# Tuning a helical minibinder against a YdhG-like protein

The starting design is a 71-residue minibinder that rests helices 1 and 3 against a mostly helical face of its target, a bacterial YdhG-like domain-containing protein. All structures and outcomes here are computational predictions, untested by experiment.

Target: MQNVNFSSVGEFLDYLPDNERKIVEILRHIVQDSIPDVKEKLSYNVPYFSRYYRICFIWPAAVPWGKVKLNGVQLGFCNGYLLQDEDDYLEKGNRKQVYSKTFHSVKEIDEALIRSFIYEAVAVDEALHQEKRKTKS

Starting design: MSELTPEERKRYEYLQKAKEVLSQALEKMSPAFRKIAEEFEEALKNPKVGYAELQKALNEFRKAYRAEKKQ

The two are predicted to dock like this:
């Protein structure tokens, strides 16, 4: 059971160990710079990013996720199963829809590669939104 | 009057950002990727590009980018 409750992204960031905070800050910038009209909201004490629907989240090991044992910072794609990942860059784990990548250091962050997945996730979000509008009735 | 709706203009803006960032990454890796970068740029010029075509272009980017980085 989690015993933390952040009221803002600022509180969430201040809670983190330095290594994890540095990774989170870089990933957060990349996400916010890549998603148009992005909305950021804490869910489960971690930041989630949305446009029409939830697109991705950033989950550092310092914030508990039930019994899941994390080492590092996870960038998760809420509809990751819809992304074209032929070389299995993303980790599937035990989730059916959420695919993710775990970073253990700033050096592991490949911005161009990450942005390519984020841009595709934006396209998926747009497609889902348009499909819902077209299937009314 | 306007050629683009507000939604299409937003899409154009982020597609231009994506084009600039990813094409530059490919060109820095090797001049051999110039043609792939040009094809990627062409796919992203149209703010009405289909979602499947966009996903395909991004997948092709990743295949080229990761293959080169494995060296």
């Amino acid at each position: 059971m989690q015993n933390v409750n952040f009221s803002s992204v600022g509180e969430f960031l201040d809670y983190l160990p330095d290594n994890e905070r540095k990774i989170v800050e870089i990933l957060r910038h990349i996400v916010q710079d890549s998603i148009p009209d992005v909305k950021e909201k804490l869910s489960y004490n971690v930041p989630y990013f949305s446009r029409y629907y939830r697109i991705c989240f950033i989950w550092p090991a310092a914030v508990p996720w039930g019994k899941v044992k994390l080492n590092g910072v996870q960038l998760g794609f809420c509809n990751g199963y819809l992304l074209q990942d032929e070389d299995d860059y993303l980790e599937k784990g035990n989730r059916k829809q959420v695919y993710s990548k775990t970073f253990h250091s700033v050096k592991e962050i490949d911005e161009a590669l990450i942005r390519s997945f984020i841009y595709e996730a934006v396209a998926v979000d747009e497609a889902l939104h348009q499909e819902k509008r077209k299937t009314k009735s | 009057m306007s050629e683009l709706t507000p939604e299409e203009r937003k899409r154009y803006e982020y597609l231009q950002k994506a084009k600039e960032v990813l094409s530059q990454a490919l060109e820095k890796m090797s001049p051999a990727f110039r043609k792939i970068a040009e094809e990627f740029e062409e796919a992203l010029k149209n703010p009405k590009v289909g979602y499947a075509e966009l996903q395909k272009a991004l997948n092709e980017f990743r295949k080229a980018y990761r293959a080169e980085k494995k060296q």

Binder Ala18, Leu22, Leu54, Leu58 and Phe61 form a nonpolar patch over target Ala112, Ser116, Tyr119 and Ala123. Around it, binder lysines and arginines pair with acidic target residues. Each variant is built on and compared with the reference, the best design so far, which initially is this one.

## Variant 1

Problem: Binder Lys56 grazes target Gln84, and binder Phe61 covers target Ala112 and Ser116. What do K56S and F61V do together?

Solution: The modelled interaction gets much weaker. Ser56 still grazes Gln84, but Val61 makes no lasting contact. Valine may be too short, though neither substitution is tested alone.

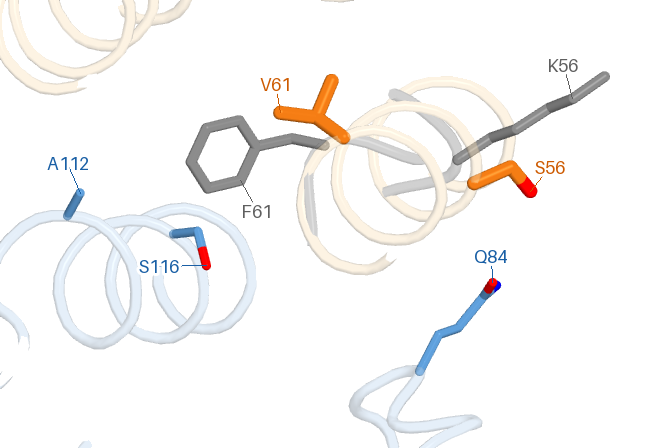
F61V and K56S near target Gln84, Ala112 and Ser116, with old side chains gray, new ones orange and target residues blue. These views use one predicted model apiece and draw its polar contacts as dashes; the text counts only contacts that most of the models share.

## Variant 2

Problem: Binder Tyr65 hydrogen-bonds to target Asp110 and lies against it, Ala112 and Leu113. How does Y65N fare?

Solution: It is expected to reduce affinity. Asn65 keeps the hydrogen bond but loses the packing, and the binder shifts, suggesting that the ring helps seat it.

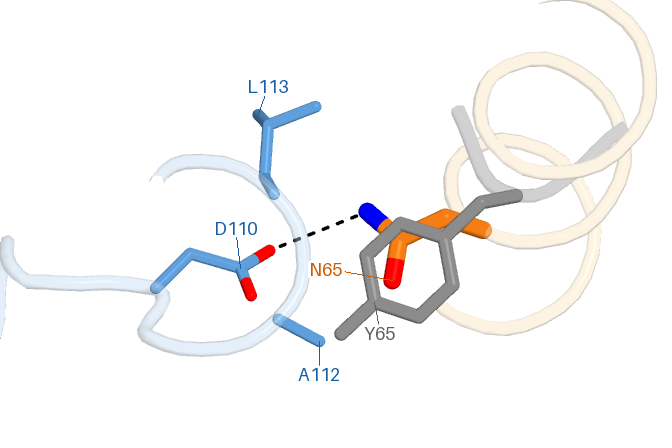
Y65N beside target Asp110, Ala112 and Leu113.

## Variant 3

Problem: Binder Tyr51 touches target Ala123, Glu126, Ala127 and Gln130, while binder Glu60 has no stable target partner. What follows from Y51I with E60K?

Solution: This variant is expected to be a stronger binder and becomes the reference, with both substitutions carried forward. Ile51 meets target Ala123, Val124 and Ala127, while Lys60 stays unengaged. Isoleucine plausibly suits that nonpolar patch, but added positive charge could also help near an acidic surface.

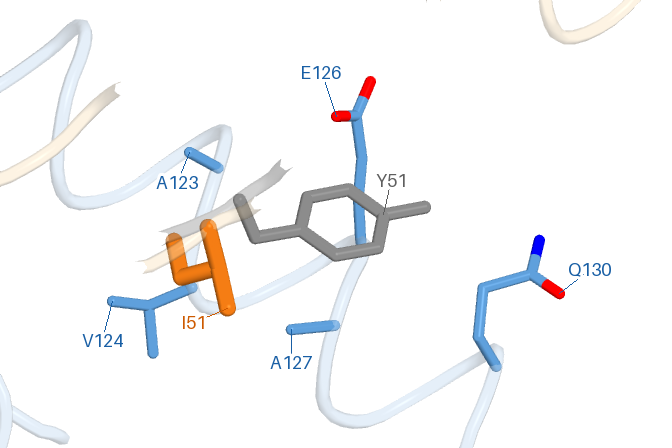
Y51I among target Ala123, Val124, Glu126, Ala127 and Gln130.

## Variant 4

Problem: Binder Leu22 contacts target Ala112, Ser116 and Tyr119. Binder Gln55 hydrogen-bonds to target Glu120 and the Leu82 backbone. What about L22Y with Q55S?

Solution: The pair is far inferior by the score. Tyr22 gains a hydrogen bond to the Ser116 backbone but leaves Ala112 and Tyr119, and Ser55 holds Glu120 but loses Leu82. Either loss could be responsible.

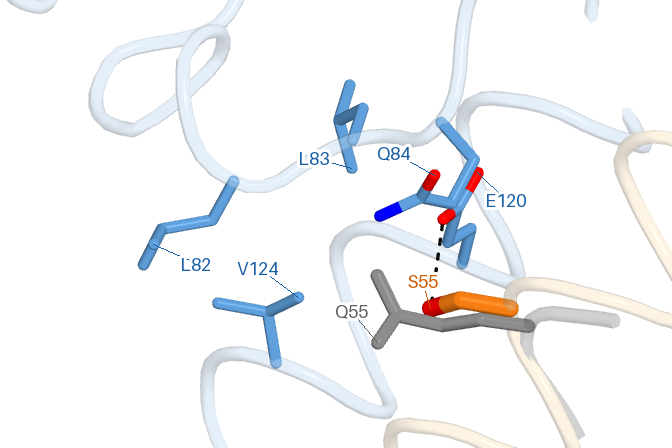
Q55S near target Leu82, Gln84 and Glu120.

## Variant 5

Problem: Binder Arg62 forms a salt bridge with target Glu120, hydrogen-bonds to the Gln84 and Ser116 backbones, and lies along Leu113 and Phe117. Binder Lys63 pairs with target Glu86. What do R62E and K63I bring?

Solution: A much weaker binder is expected. Both salt bridges vanish, Ile63 touches Gln84, and the binder moves. Glu62 sits near Glu120, so repulsion probably contributes.

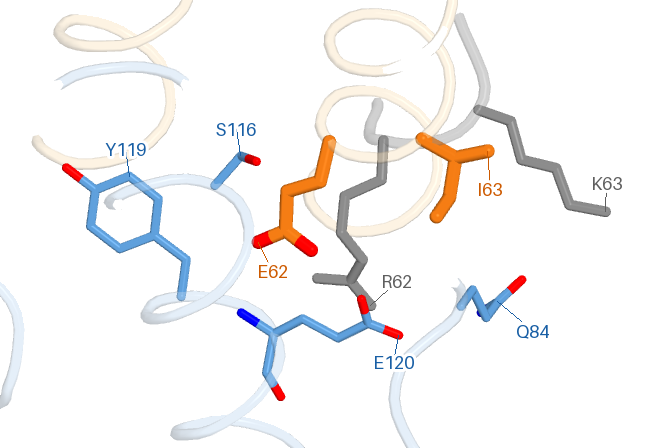
R62E and K63I near target Gln84, Ser116, Tyr119 and Glu120, with the old binder overlaid on the new pose.

## Variant 6

Problem: R62G alone removes the side chain that links target Gln84, Ser116 and Glu120. What happens?

Solution: The modelled interaction weakens sharply. Gly62 only skims Ser116, and the binder shifts. Losing arginine appears costly even without an introduced negative charge, although glycine may also loosen the helix.

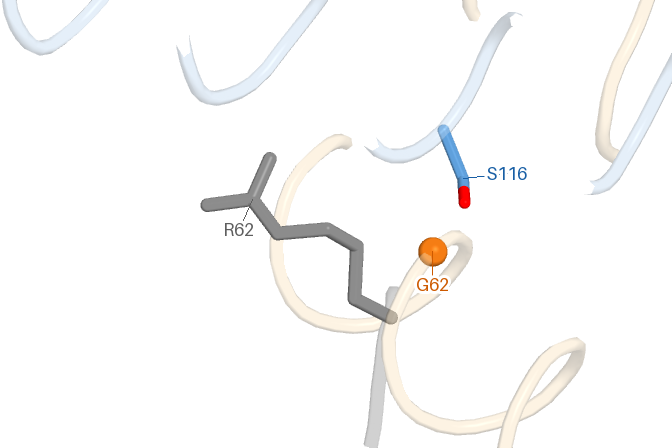
R62G beside target Ser116, with the old binder overlaid on the new pose.

## Variant 7

Problem: Binder Ala18 touches target Tyr119, and binder Tyr65 spans target Asp110, Ala112 and Leu113. How does A18Q with Y65R compare?

Solution: It is inferior by the score. Gln18 retains Tyr119, while Arg65 forms a salt bridge with Asp110 but leaves Ala112 and Leu113. The charge pair may not repay the lost packing, though Gln18 could share the cost.

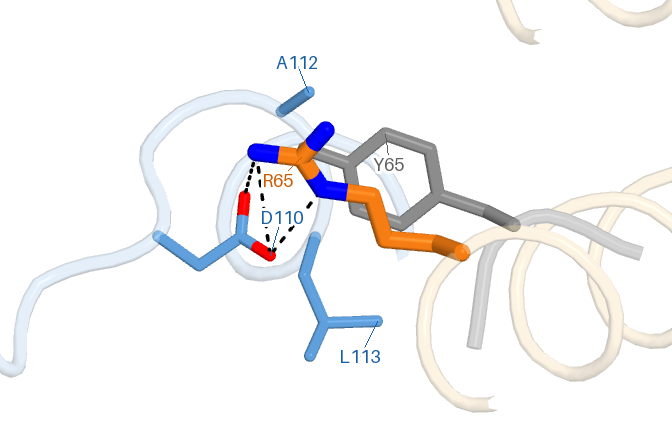
Y65R beside target Asp110, Ala112 and Leu113.

## Variant 8

Problem: Binder Glu7 pairs with target Arg133, and binder Tyr65 hydrogen-bonds to target Asp110. What do E7D and Y65D do?

Solution: They are expected to reduce affinity greatly. The shorter Asp7 loses the salt bridge, while Asp65 gives up the ring's packing and puts negative charge beside Asp110. Both plausibly hurt.

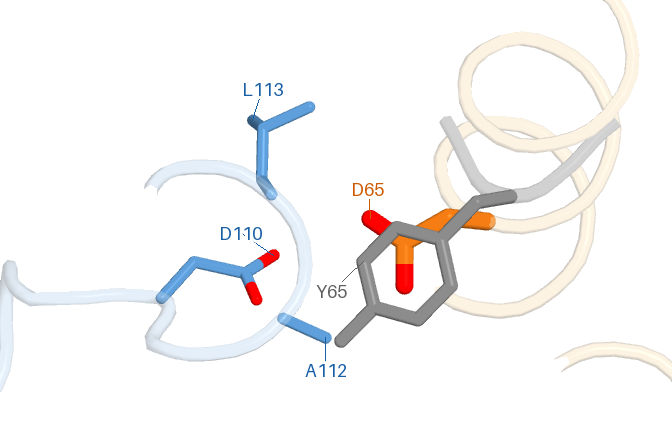
Y65D near target Asp110, Ala112 and Leu113.

## Variant 9

Problem: Binder Gln55 hydrogen-bonds to target Leu82 and Glu120, and binder Lys69 pairs with target Asp110. What follows from Q55L with K69R?

Solution: The modelled interaction gets far weaker. Arg69 preserves the salt bridge, whereas Leu55 touches Glu120 without either hydrogen bond. That makes position 55 the likelier cause, though it is not isolated.

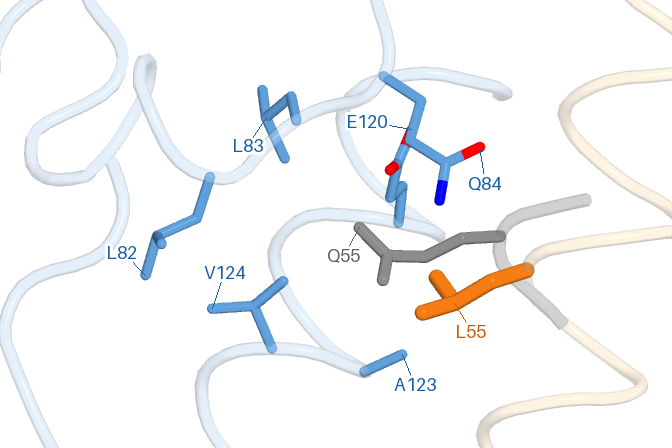
Q55L among target Leu82, Gln84, Glu120 and Ala123.

## Variant 10

Problem: Binder Tyr14 rests on target Pro36, Val122 and Glu126, hydrogen-bonding to the last. How does Y14I fare?

Solution: Predicted affinity is about the same, and the reference stands. Ile14 contacts target Tyr119 instead, perhaps offsetting what is lost.

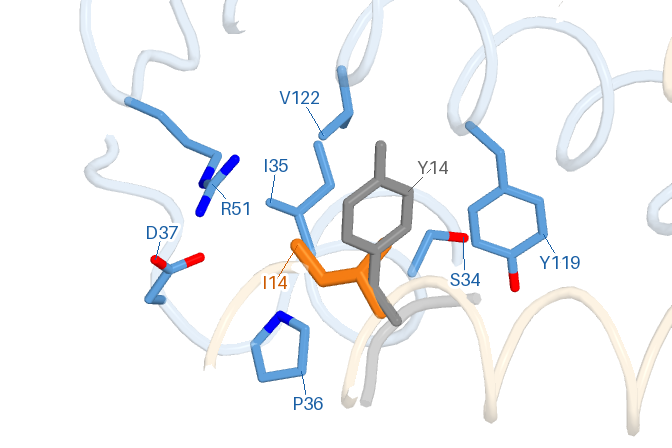
Y14I near target Pro36, Tyr119 and Val122.

## Variant 11

Problem: Binder Lys17 pairs with target Asp33 near the like-charged target Arg115, while binder Tyr14 covers target Pro36, Val122 and Glu126. What about Y14L with K17W?

Solution: This variant is expected to be a far weaker binder. Leu14 touches target Pro36, Tyr119 and Val122, and Trp17 trades the salt bridge for contact with Tyr119. Since position 14 tolerates isoleucine, suspicion falls on K17W, without proof.

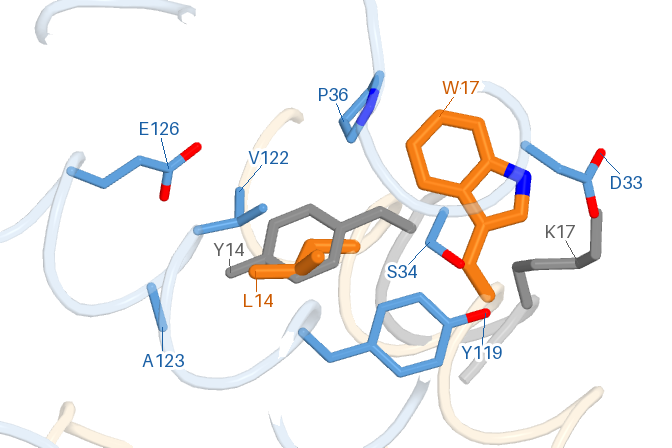
Y14L and K17W near target Asp33, Pro36, Tyr119 and Val122.

## Variant 12

Problem: Y14M replaces the ring lying on target Pro36, Val122 and Glu126 with a flexible chain. What results?

Solution: The modelled interaction is essentially unchanged, so the reference keeps tyrosine. Met14 contacts target Pro36, Tyr119 and Val122, suggesting that the hydrogen bond to Glu126 is dispensable.

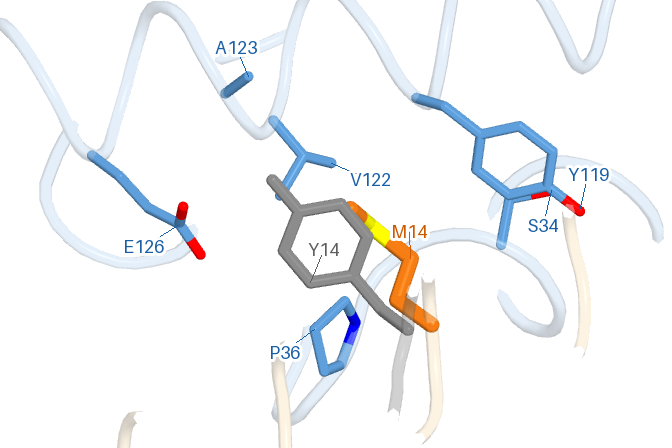
Y14M among target Pro36, Tyr119, Val122 and Glu126.

## Variant 13

Problem: Binder Tyr14 meets target Pro36, Val122 and Glu126, and binder Phe61 meets target Ala112 and Ser116. What do Y14L and F61T do?

Solution: By the score, the result is far inferior. Leu14 retains only Val122, and Thr61 has no lasting contact. The parallel with Val61 points to the missing phenyl ring, though both cases involve another substitution.

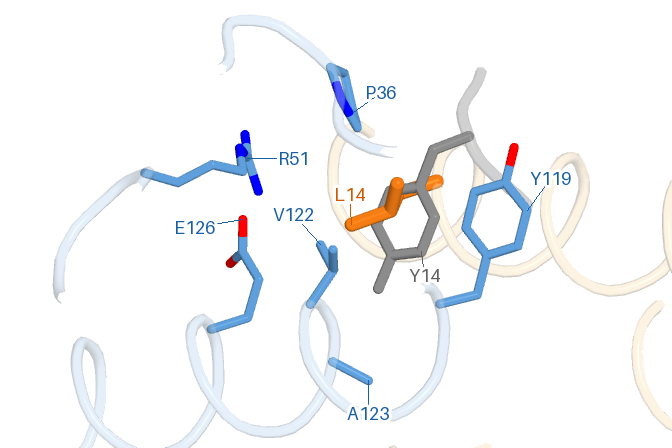
Y14L near target Pro36, Tyr119, Val122 and Glu126.

## Variant 14

Problem: Binder Gln55 lies against target Gln84 and hydrogen-bonds to target Glu120 and the Leu82 backbone. How does Q55R fare?

Solution: It is expected to enhance affinity greatly, and this variant becomes the reference. Arg55 keeps the Leu82 bond, forms a salt bridge with Glu120, touches target Ala123 and hydrogen-bonds to Gln84 through its own backbone. Arginine probably succeeds by adding complementary charge while still donating hydrogen bonds.

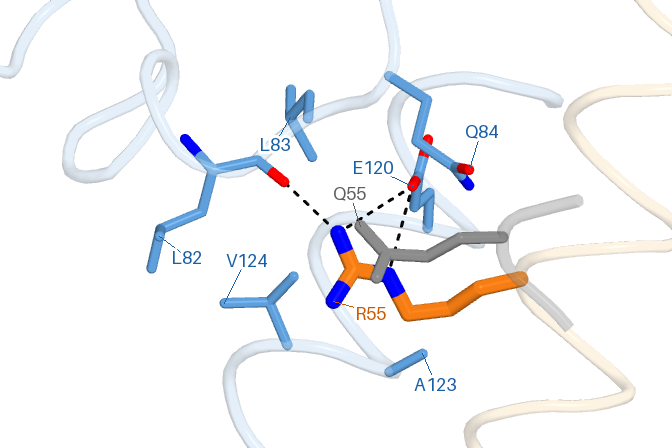
Q55R among target Leu82, Gln84, Glu120 and Ala123.

## Variant 15

Problem: Binder Ile51 now sits against target Ala123, Glu126 and Ala127. What does I51D do?

Solution: The modelled interaction becomes much weaker. Asp51 merely brushes Ala127, probably because a short, charged side chain suits this largely nonpolar patch poorly.

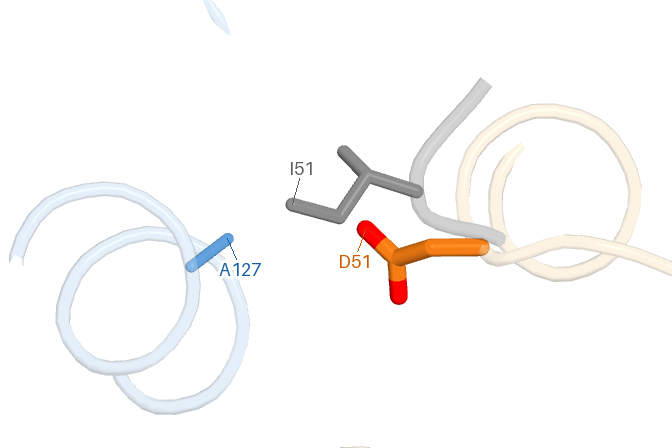
I51D beside target Ala127, with the old binder overlaid on the new pose.

## Variant 16

Problem: Binder Phe61 rests on target Ser116. What happens when F61Y adds a hydroxyl?

Solution: A large reduction in affinity is expected. Tyr61 still touches Ser116, while binder Val21 and Leu22 lose contact with target Arg115. These modest changes do not explain so large an effect.

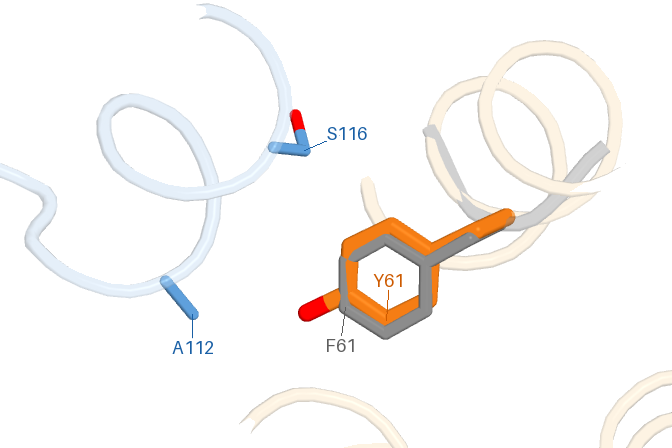
F61Y beside target Ala112 and Ser116.

## What this target wants

The best design carries Y51I, E60K and Q55R and is expected to be a much stronger binder than the start, with a confidently predicted interface.

Final design: MSELTPEERKRYEYLQKAKEVLSQALEKMSPAFRKIAEEFEEALKNPKVGIAELRKALNKFRKAYRAEKKQ

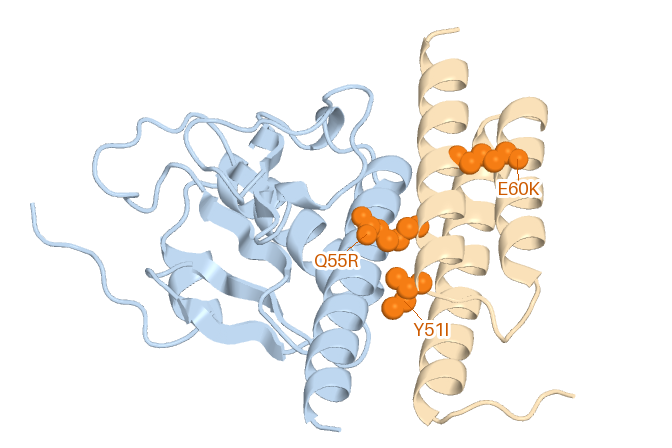
The final complex, with the target pale blue, the binder pale orange and side chains that differ from the start as orange spheres.

The predictions favor an interface carried by binder helix 3. Arginines at 55 and 62 pair with target Glu120 and hydrogen-bond to nearby backbone. Isoleucine at 51 covers a nonpolar patch, phenylalanine is preferred at 61, and tyrosine at 65 combines packing with a hydrogen bond. On helix 1, position 14 accepts tyrosine, isoleucine or methionine, while the salt bridges from binder Glu7 and Lys17 may be worth keeping.

The predictions disfavor aspartate at 51, tyrosine at 61, glycine at 62 and asparagine at 65. Paired substitutions also argue, less directly, against acidic residues at 62 or 65, small side chains at 61, and serine or leucine at 55.